# Fitting a minibinder to a glutaredoxin domain

A binder at this site has to meet two kinds of chemistry at once. The target, a glutaredoxin domain-containing protein from Actinomycetes, presents aromatic and aliphatic side chains on a helix and neighbouring strands, with acidic residues close by. Covering the nonpolar surface releases water, but any charge covered along with it needs a partner.

Target sequence: MPDLTRTMSHRDDALRVVMWTKPGCAACARTEKLLTRHDVPVLEEDMTAEILQFAADMGFREAPVVLGVRPDGTSTWWAGLDFTRIAEFVGLARKERDHV

The starting design, a helical minibinder of 89 residues: SFRERLERAVREAQDFVRKIARDLDINREYIEKALEELKKFGENPTRRNFLRLYRAAKKIRVEAGEKGYEDYRKRLVQHLAILYPFALQ

Modelled complex:
């Protein structure tokens, strides 16, 4: 019974955050610290030239560039230090813990 | 489901690329390549396949020029932004 959720075969249940960062970025460090302190899974990805251009195409001019994936499979993108988005994902992580 | 959401997102992006082809005078090879890369991404949503798709879509944006195509360019980027998370596995 628990094996289906543990296999993660559905992809629909993975709360996670992906961050693209640059060296010496205070907003990046702050974002990561707040998310990880509250048990939000954070994956840092390499910033390639193509990903940097893609972020610029989305209108993002700040670091970090962040992609949040919610448990229902929807997602949102943001850039810079965004306490509203951080609080949202912290809240989602807390909700996951309290209901499991 | 993941597969159903992926297939819907790919189909919607393909429909938009076809709309670009109808509404704008864009190199047919770029349109065909973007549709092909969308199909490949739908079949195997990897980061590598996303980057190939992104490169193909960039050719459409560049060829179209920046003037007069701002809405189409932004909407194409929005479709790509919706597709990227499927590559995270």
């Amino acid at each position: 019974m628990p094996d289906l959720t543990r296999t993660m075969s559905h992809r629909d249940d993975a709360l996670r955050v992906v961050m693209w960062t640059k060296p010496g970025c205070a907003a990046c460090a702050r974002t990561e610290k707040l998310l990880t302190r509250h048990d939000v899974p954070v994956l840092e990805e390499d910033m390639t030239a193509e990903i940097l251009q893609f972020a610029a195409d989305m209108g993002f001019r700040e670091a970090p560039v962040v992609l949040g994936v919610r448990p229902d499979g929807t997602s949102t993108w943001w850039a810079g230090l965004d306490f509203t988005r951080i609080a949202e994902f912290v809240g989602l992580a807390r909700k996951e813990r309290d209901h499991v | 489901s993941f597969r159903e959401r992926l297939e819907r997102a790919v189909r919607e992006a393909q429909d938009f690329v076809r709309k670009i082809a109808r509404d704008l005078d864009i190199n047919r090879e770029y349109i065909e390549k973007a549709l092909e890369e969308l199909k490949k991404f739908g079949e195997n949503p990897t980061r590598r396949n996303f980057l190939r798709l992104y490169r193909a879509a960039k050719k459409i944006r560049v060829e179209a020029g920046e003037k007069g195509y701002e809405d189409y360019r932004k909407r194409l980027v929005q479709h790509l932004a919706i597709l990227y998370p499927f590559a995270l596995q």

All structures and effects here are computed, and each verdict rests on a model's score for the interface rather than on an experiment. Each mutant is made from the running best and compared with it. Residues belong to the binder unless identified as the target's.

## A81W

Ala81, in helix 4, hydrogen-bonds through its backbone to target Trp77. Tryptophan here is predicted to be very harmful. The model no longer places the binder with confidence, so no new contacts can be described. The helix probably lies too close to the target to admit an indole ring.

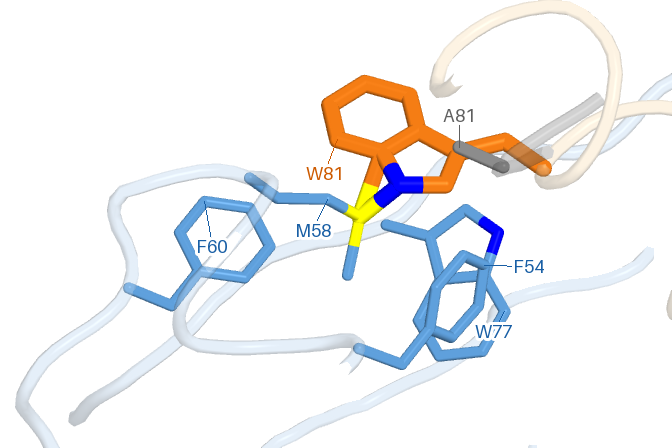
A81W beside target Phe54, Met58, Phe60 and Trp77, with the old side chain gray, the new one orange and the target's residues blue. These views use one predicted model apiece and draw its polar contacts as dashes; the text counts only contacts that most of the models share.

## S1D and R55L

Ser1 has no steady target contact, while Arg55, in helix 3, forms a salt bridge with target Glu50. The mutant is inferior by the score. Asp1 sits near the like charge of target Asp13, Leu55 finds no partner, and Phe2 leaves target Arg11. Repulsion, the lost bridge or both could be responsible.

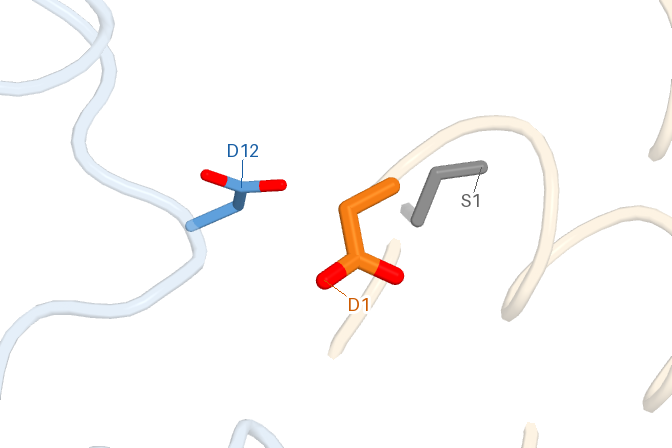
S1D beside target Asp12.

## F2R and L88I

Phe2, in helix 1, rests against target Arg11, and Leu88, in the C-terminal loop, against target Val18. The modelled interaction gets stronger, and both changes enter the running best.

Arg2 forms a salt bridge with target Asp13 and a backbone hydrogen bond to target Asp12, although it also approaches the positive target Arg16. Ile88 lies against that same arginine, and Arg5 gains hydrogen bonds to the backbone of target Asp12 and Gly73. A cation plausibly suits the acidic loop, but this pair does not separate the two contributions.

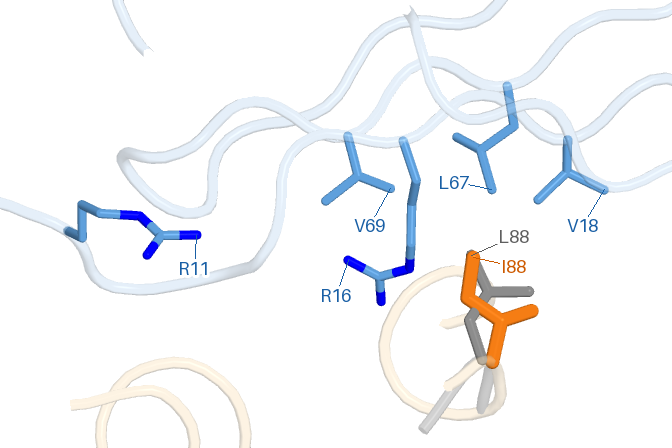
L88I among target Arg11, Arg16, Val18, Leu67 and Val69.

## V77N and P85H

In helix 4, Val77 contacts target Asp57 and Met58, and Pro85 contacts target Leu67 and Ser75. Together the changes are predicted to impair binding severely. Asn77 hydrogen-bonds to the backbone of target Asp57, and His85 to target Asp13 and Ser75, but Arg5 loses its bridge to that Asp13. The new polar bonds may be poor compensation for this loss and for the original nonpolar packing.

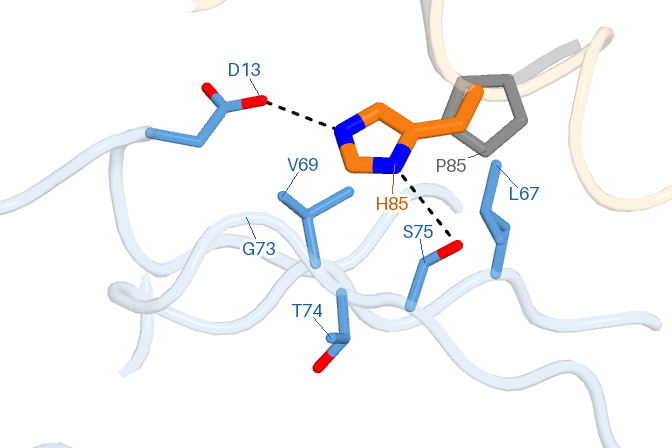
P85H with target Asp13, Leu67, Val69, Gly73, Thr74 and Ser75.

## R73L and Q89R

Arg73, in helix 4, only grazes target Asp57, and the terminal Gln89 makes a backbone hydrogen bond to target Arg16. The score hardly moves, so the running best stands. Leu73 has no steady contact, and Arg89 keeps the bond, as one might expect when the main chain supplies it.

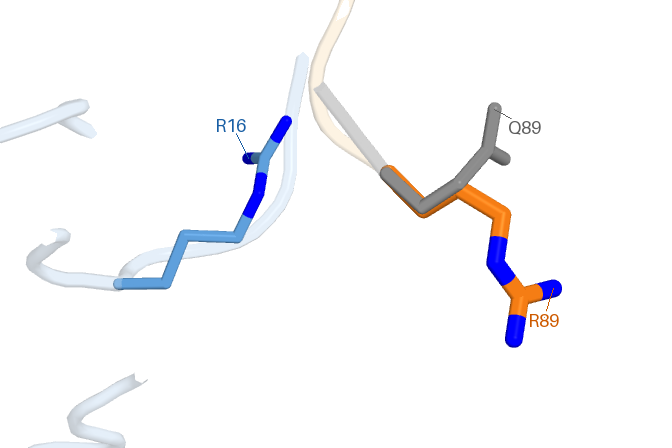
Q89R beside target Arg16.

## R2M and F50V

Arg2 engages target Asp12 and Asp13, while Phe50, in helix 3, meets target Phe54. The pair is predicted to be harmless but brings no gain, and is not kept. Met2 merely brushes the aspartates, and Val50 loses the aromatic contact. New packing by Leu51, Lys58 and Arg61 along the target helix may offset these losses.

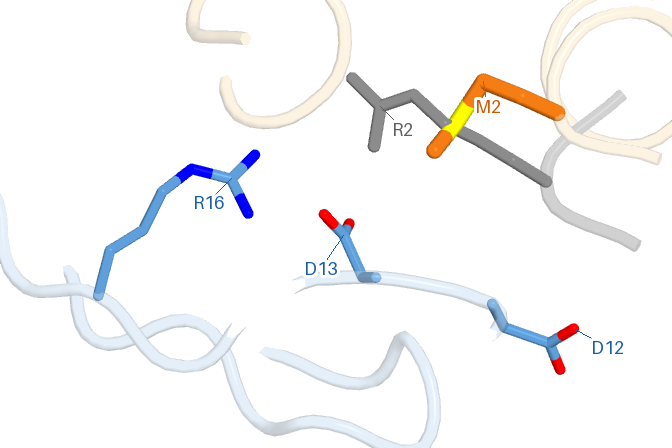
R2M near target Asp12, Asp13 and Arg16.

## S1R

Ser1 now lies at the fringe of target Asp12. Arginine leaves the modelled interaction about as strong as before and is not retained. It too makes only glancing contact, suggesting that a positive charge needs proper placement to be useful.

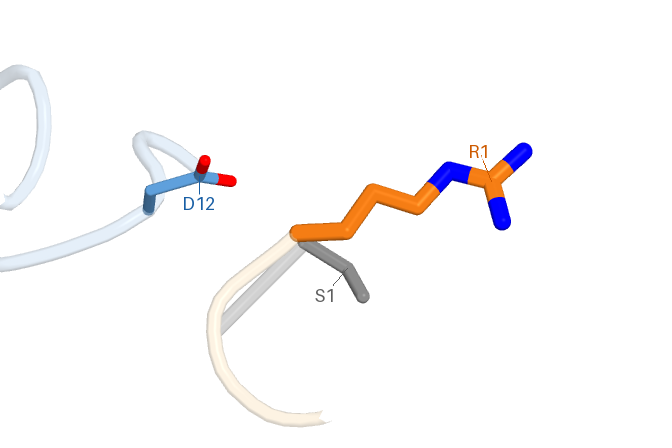
S1R beside target Asp12.

## R2Q and R5H

Both arginines form salt bridges with target Asp13, and Arg5 also binds target Asp12 and the backbone of target Gly73. The modelled interaction gets much weaker. Neither Gln2 nor His5 holds a steady contact, and Gln89 loses its bond to target Arg16. Two largely neutral side chains apparently cannot anchor helix 1 on the acidic loop.

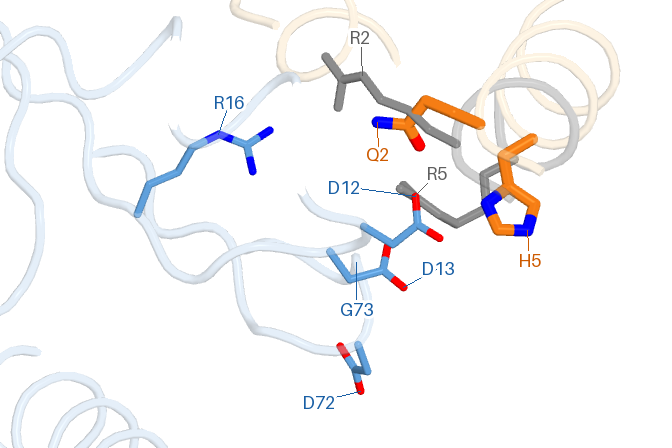
R2Q and R5H near target Asp12, Asp13, Arg16, Asp72 and Gly73.

## R2Q

Here only Arg2, the partner of target Asp12 and Asp13, is replaced. The change is predicted to be harmful, though less so than the preceding pair. Gln2 touches target Asp12 without a salt bridge, and Arg5 loses its hydrogen bonds to the target backbone. Arg2 thus appears to contribute, perhaps partly by positioning Arg5, although the mutant with Met2 and Val50 managed without it.

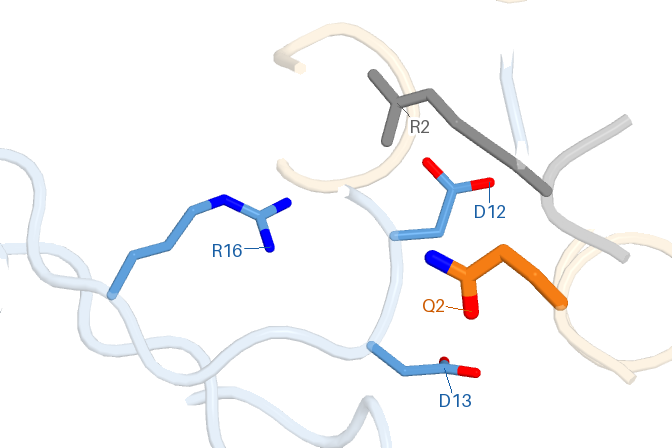
R2Q near target Asp12, Asp13 and Arg16.

## L51W

Leu51, in helix 3, lies against target Glu50. Tryptophan is predicted to improve binding and joins the running best. Its ring spans target Glu50, Ile51 and Phe54, while Tyr84 gives up its contact with that isoleucine. The broad indole probably covers this nonpolar face better than leucine can.

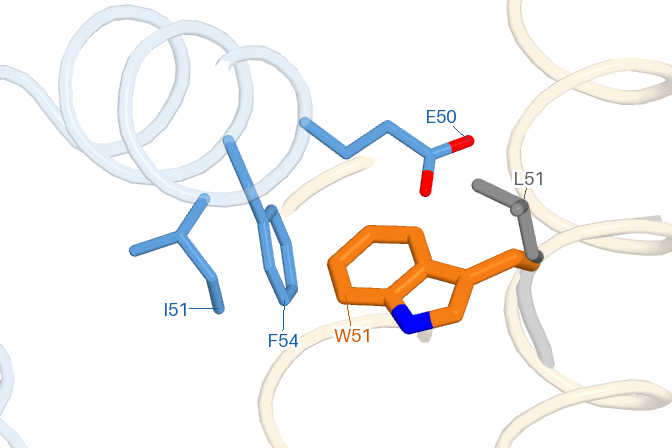
L51W against target Glu50, Ile51 and Phe54.

## R47Y and Y54L

In helix 3, Arg47 forms a salt bridge with target Glu45. Tyr54 lies against target Gln53 and Phe54 and hydrogen-bonds to target Asp57 and the backbone of that phenylalanine. By the score, the mutant is far inferior. Tyr47 has no steady partner, Leu54 keeps only the packing on target Phe54, and Trp51 loses contact with that ring. Removing the charge or the hydroxyl could each be costly, and their shares are unknown.

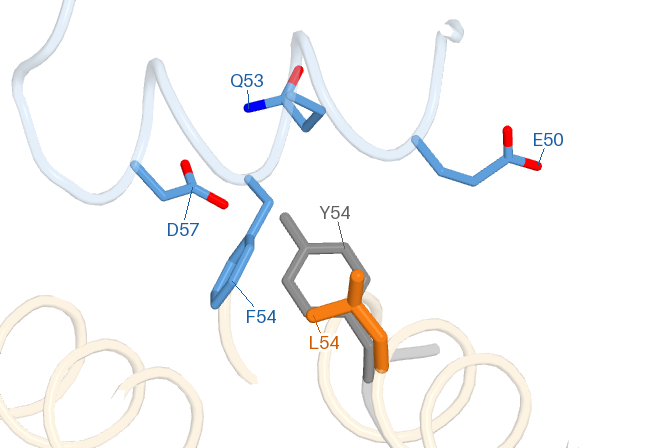
Y54L with target Glu50, Gln53, Phe54 and Asp57.

## R2F and W51P

Arg2 holds the target's acidic loop, and Trp51 covers target Glu50, Ile51 and Phe54. Predicted binding falls sharply. Phe2 touches only target Asp12, and Pro51 only target Glu50. The mutant thus gives up both a salt bridge and broad packing, and proline may also distort helix 3.

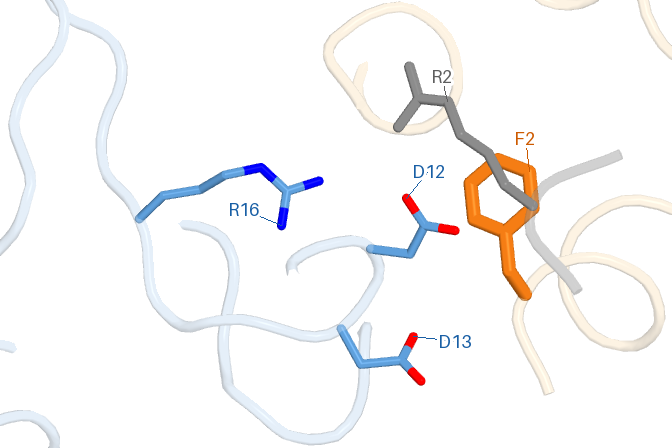
R2F near target Asp12, Asp13 and Arg16.

## W51F

This change alters only Trp51, with its contacts to target Glu50, Ile51 and Phe54. Phenylalanine is predicted to be harmless, but offers no advantage, so tryptophan stays. Phe51 reaches target Glu50 and Ile51 while missing target Phe54. An aromatic ring that extends to the isoleucine seems sufficient.

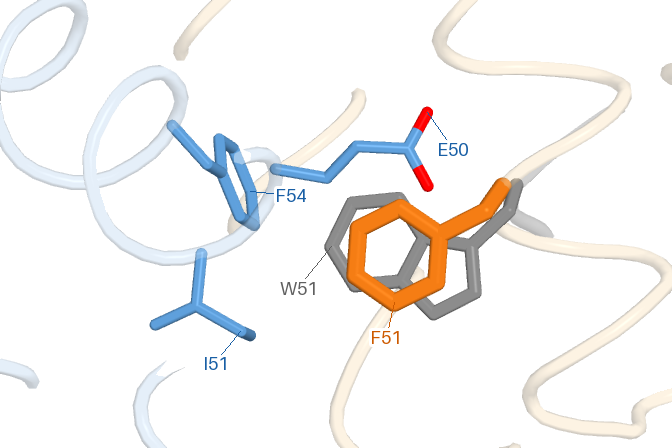
W51F against target Glu50, Ile51 and Phe54.

## R55M and R61I

These helix 3 arginines form salt bridges, Arg55 with target Glu50 and Arg61 with target Asp57. Replacing both is predicted to be helpful, and the mutant becomes the running best.

Met55 has no steady contact, and Ile61 scarcely reaches target Asp57. Instead, Lys58 bridges to that aspartate, Arg73 hydrogen-bonds to its backbone, and Tyr54 bonds to the backbone of target Gln53. The rearranged network may fit better, though neither change can be credited alone.

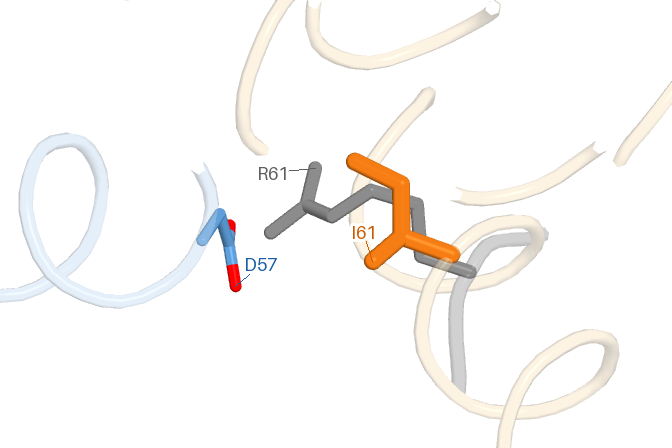
R61I beside target Asp57.

## K58R and I61S

Lys58 pairs with target Asp57, which Ile61 only skims. The mutant is about equal by the score and is set aside. Arg58 preserves the bridge and adds packing on target Gln53 and Asp57, while Ser61 makes no steady contact. Either cation seems able to serve at position 58.

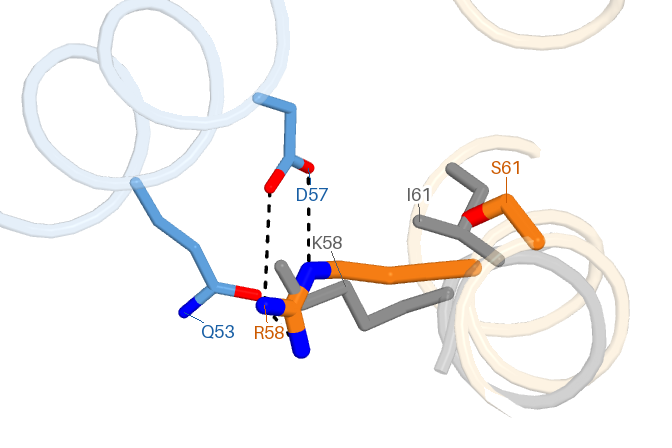
K58R and I61S near target Gln53 and Asp57.

## Q14E and G65K

Neither Gln14, in helix 1, nor Gly65, in helix 3, has a steady target contact. Predicted binding is essentially unchanged, and the running best remains. The new side chains also find no partners, presumably because they lie outside the interface.

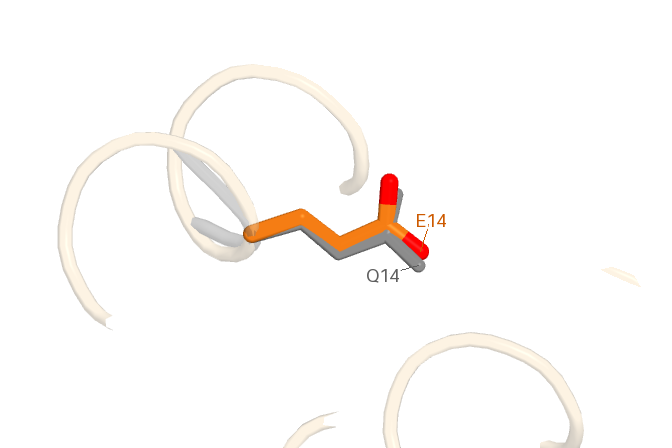
Q14E, with no target residue close enough to be drawn.

## M55S

Met55 makes no lasting contact with the target. Serine is predicted to be neutral and is not adopted. It likewise has no partner, which suggests that the earlier gain did not depend on methionine itself.

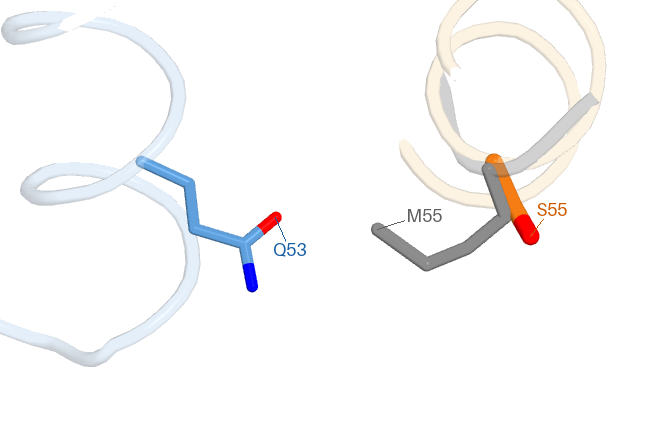
M55S near target Gln53.

## R2Q and F50M

Arg2 bridges to target Asp13, and Phe50 contacts target Phe54. The modelled interaction gets weaker. Gln2 only brushes the aspartate, Met50 has no steady contact, and Gln89 loses its bond to target Arg16. Since R2Q alone was unfavorable earlier, it may account for the decline without any effect from F50M.

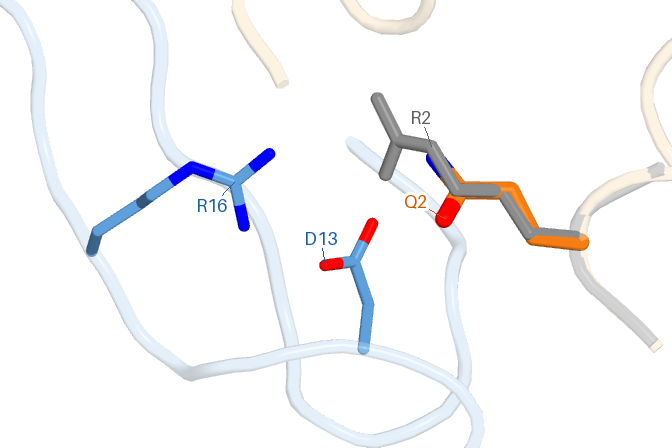
R2Q near target Asp13 and Arg16.

## What this target wants from a binder

The best design overall carries F2R, L51W, R55M, R61I and L88I. It is far superior to the starting design by the score, and its interface is modelled with confidence.

Final sequence: SRRERLERAVREAQDFVRKIARDLDINREYIEKALEELKKFGENPTRRNFWRLYMAAKKIIVEAGEKGYEDYRKRLVQHLAILYPFAIQ

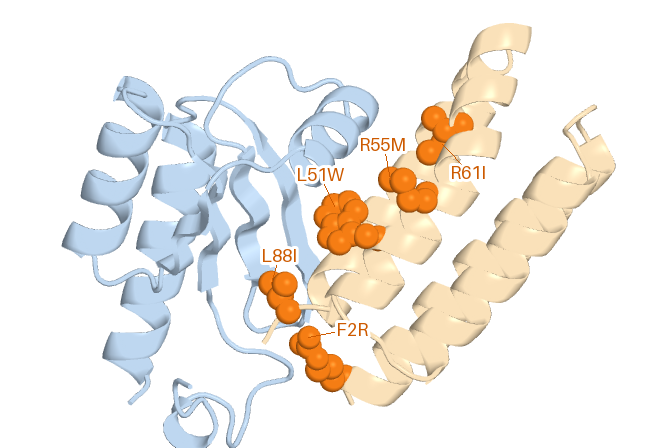
The whole final complex, with the target pale blue, the binder pale orange and the side chains that differ from the start as orange spheres.

The predictions favor arginines at binder positions 2 and 5, facing target Asp12 and Asp13. On the target helix, they favor tryptophan or phenylalanine at binder position 51, reaching target Ile51, and lysine or arginine at 58, opposite target Asp57. Arg47 and Tyr54 appear worth keeping, though they were tested only together, as were Val77 and Pro85. Leu80 and Tyr84, never varied, complete the modelled nonpolar contact, the first on target Phe54 and the second on target Trp20, Leu67 and Trp77.

Binder position 81 seems to need a small side chain, while positions 55 and 61 can do without their salt bridges. The predictions argue against tryptophan at 81 and glutamine at 2. Less certainly, because these changes came in pairs, they also discourage an acid at 1, proline at 51, and polar replacements at 77 and 85.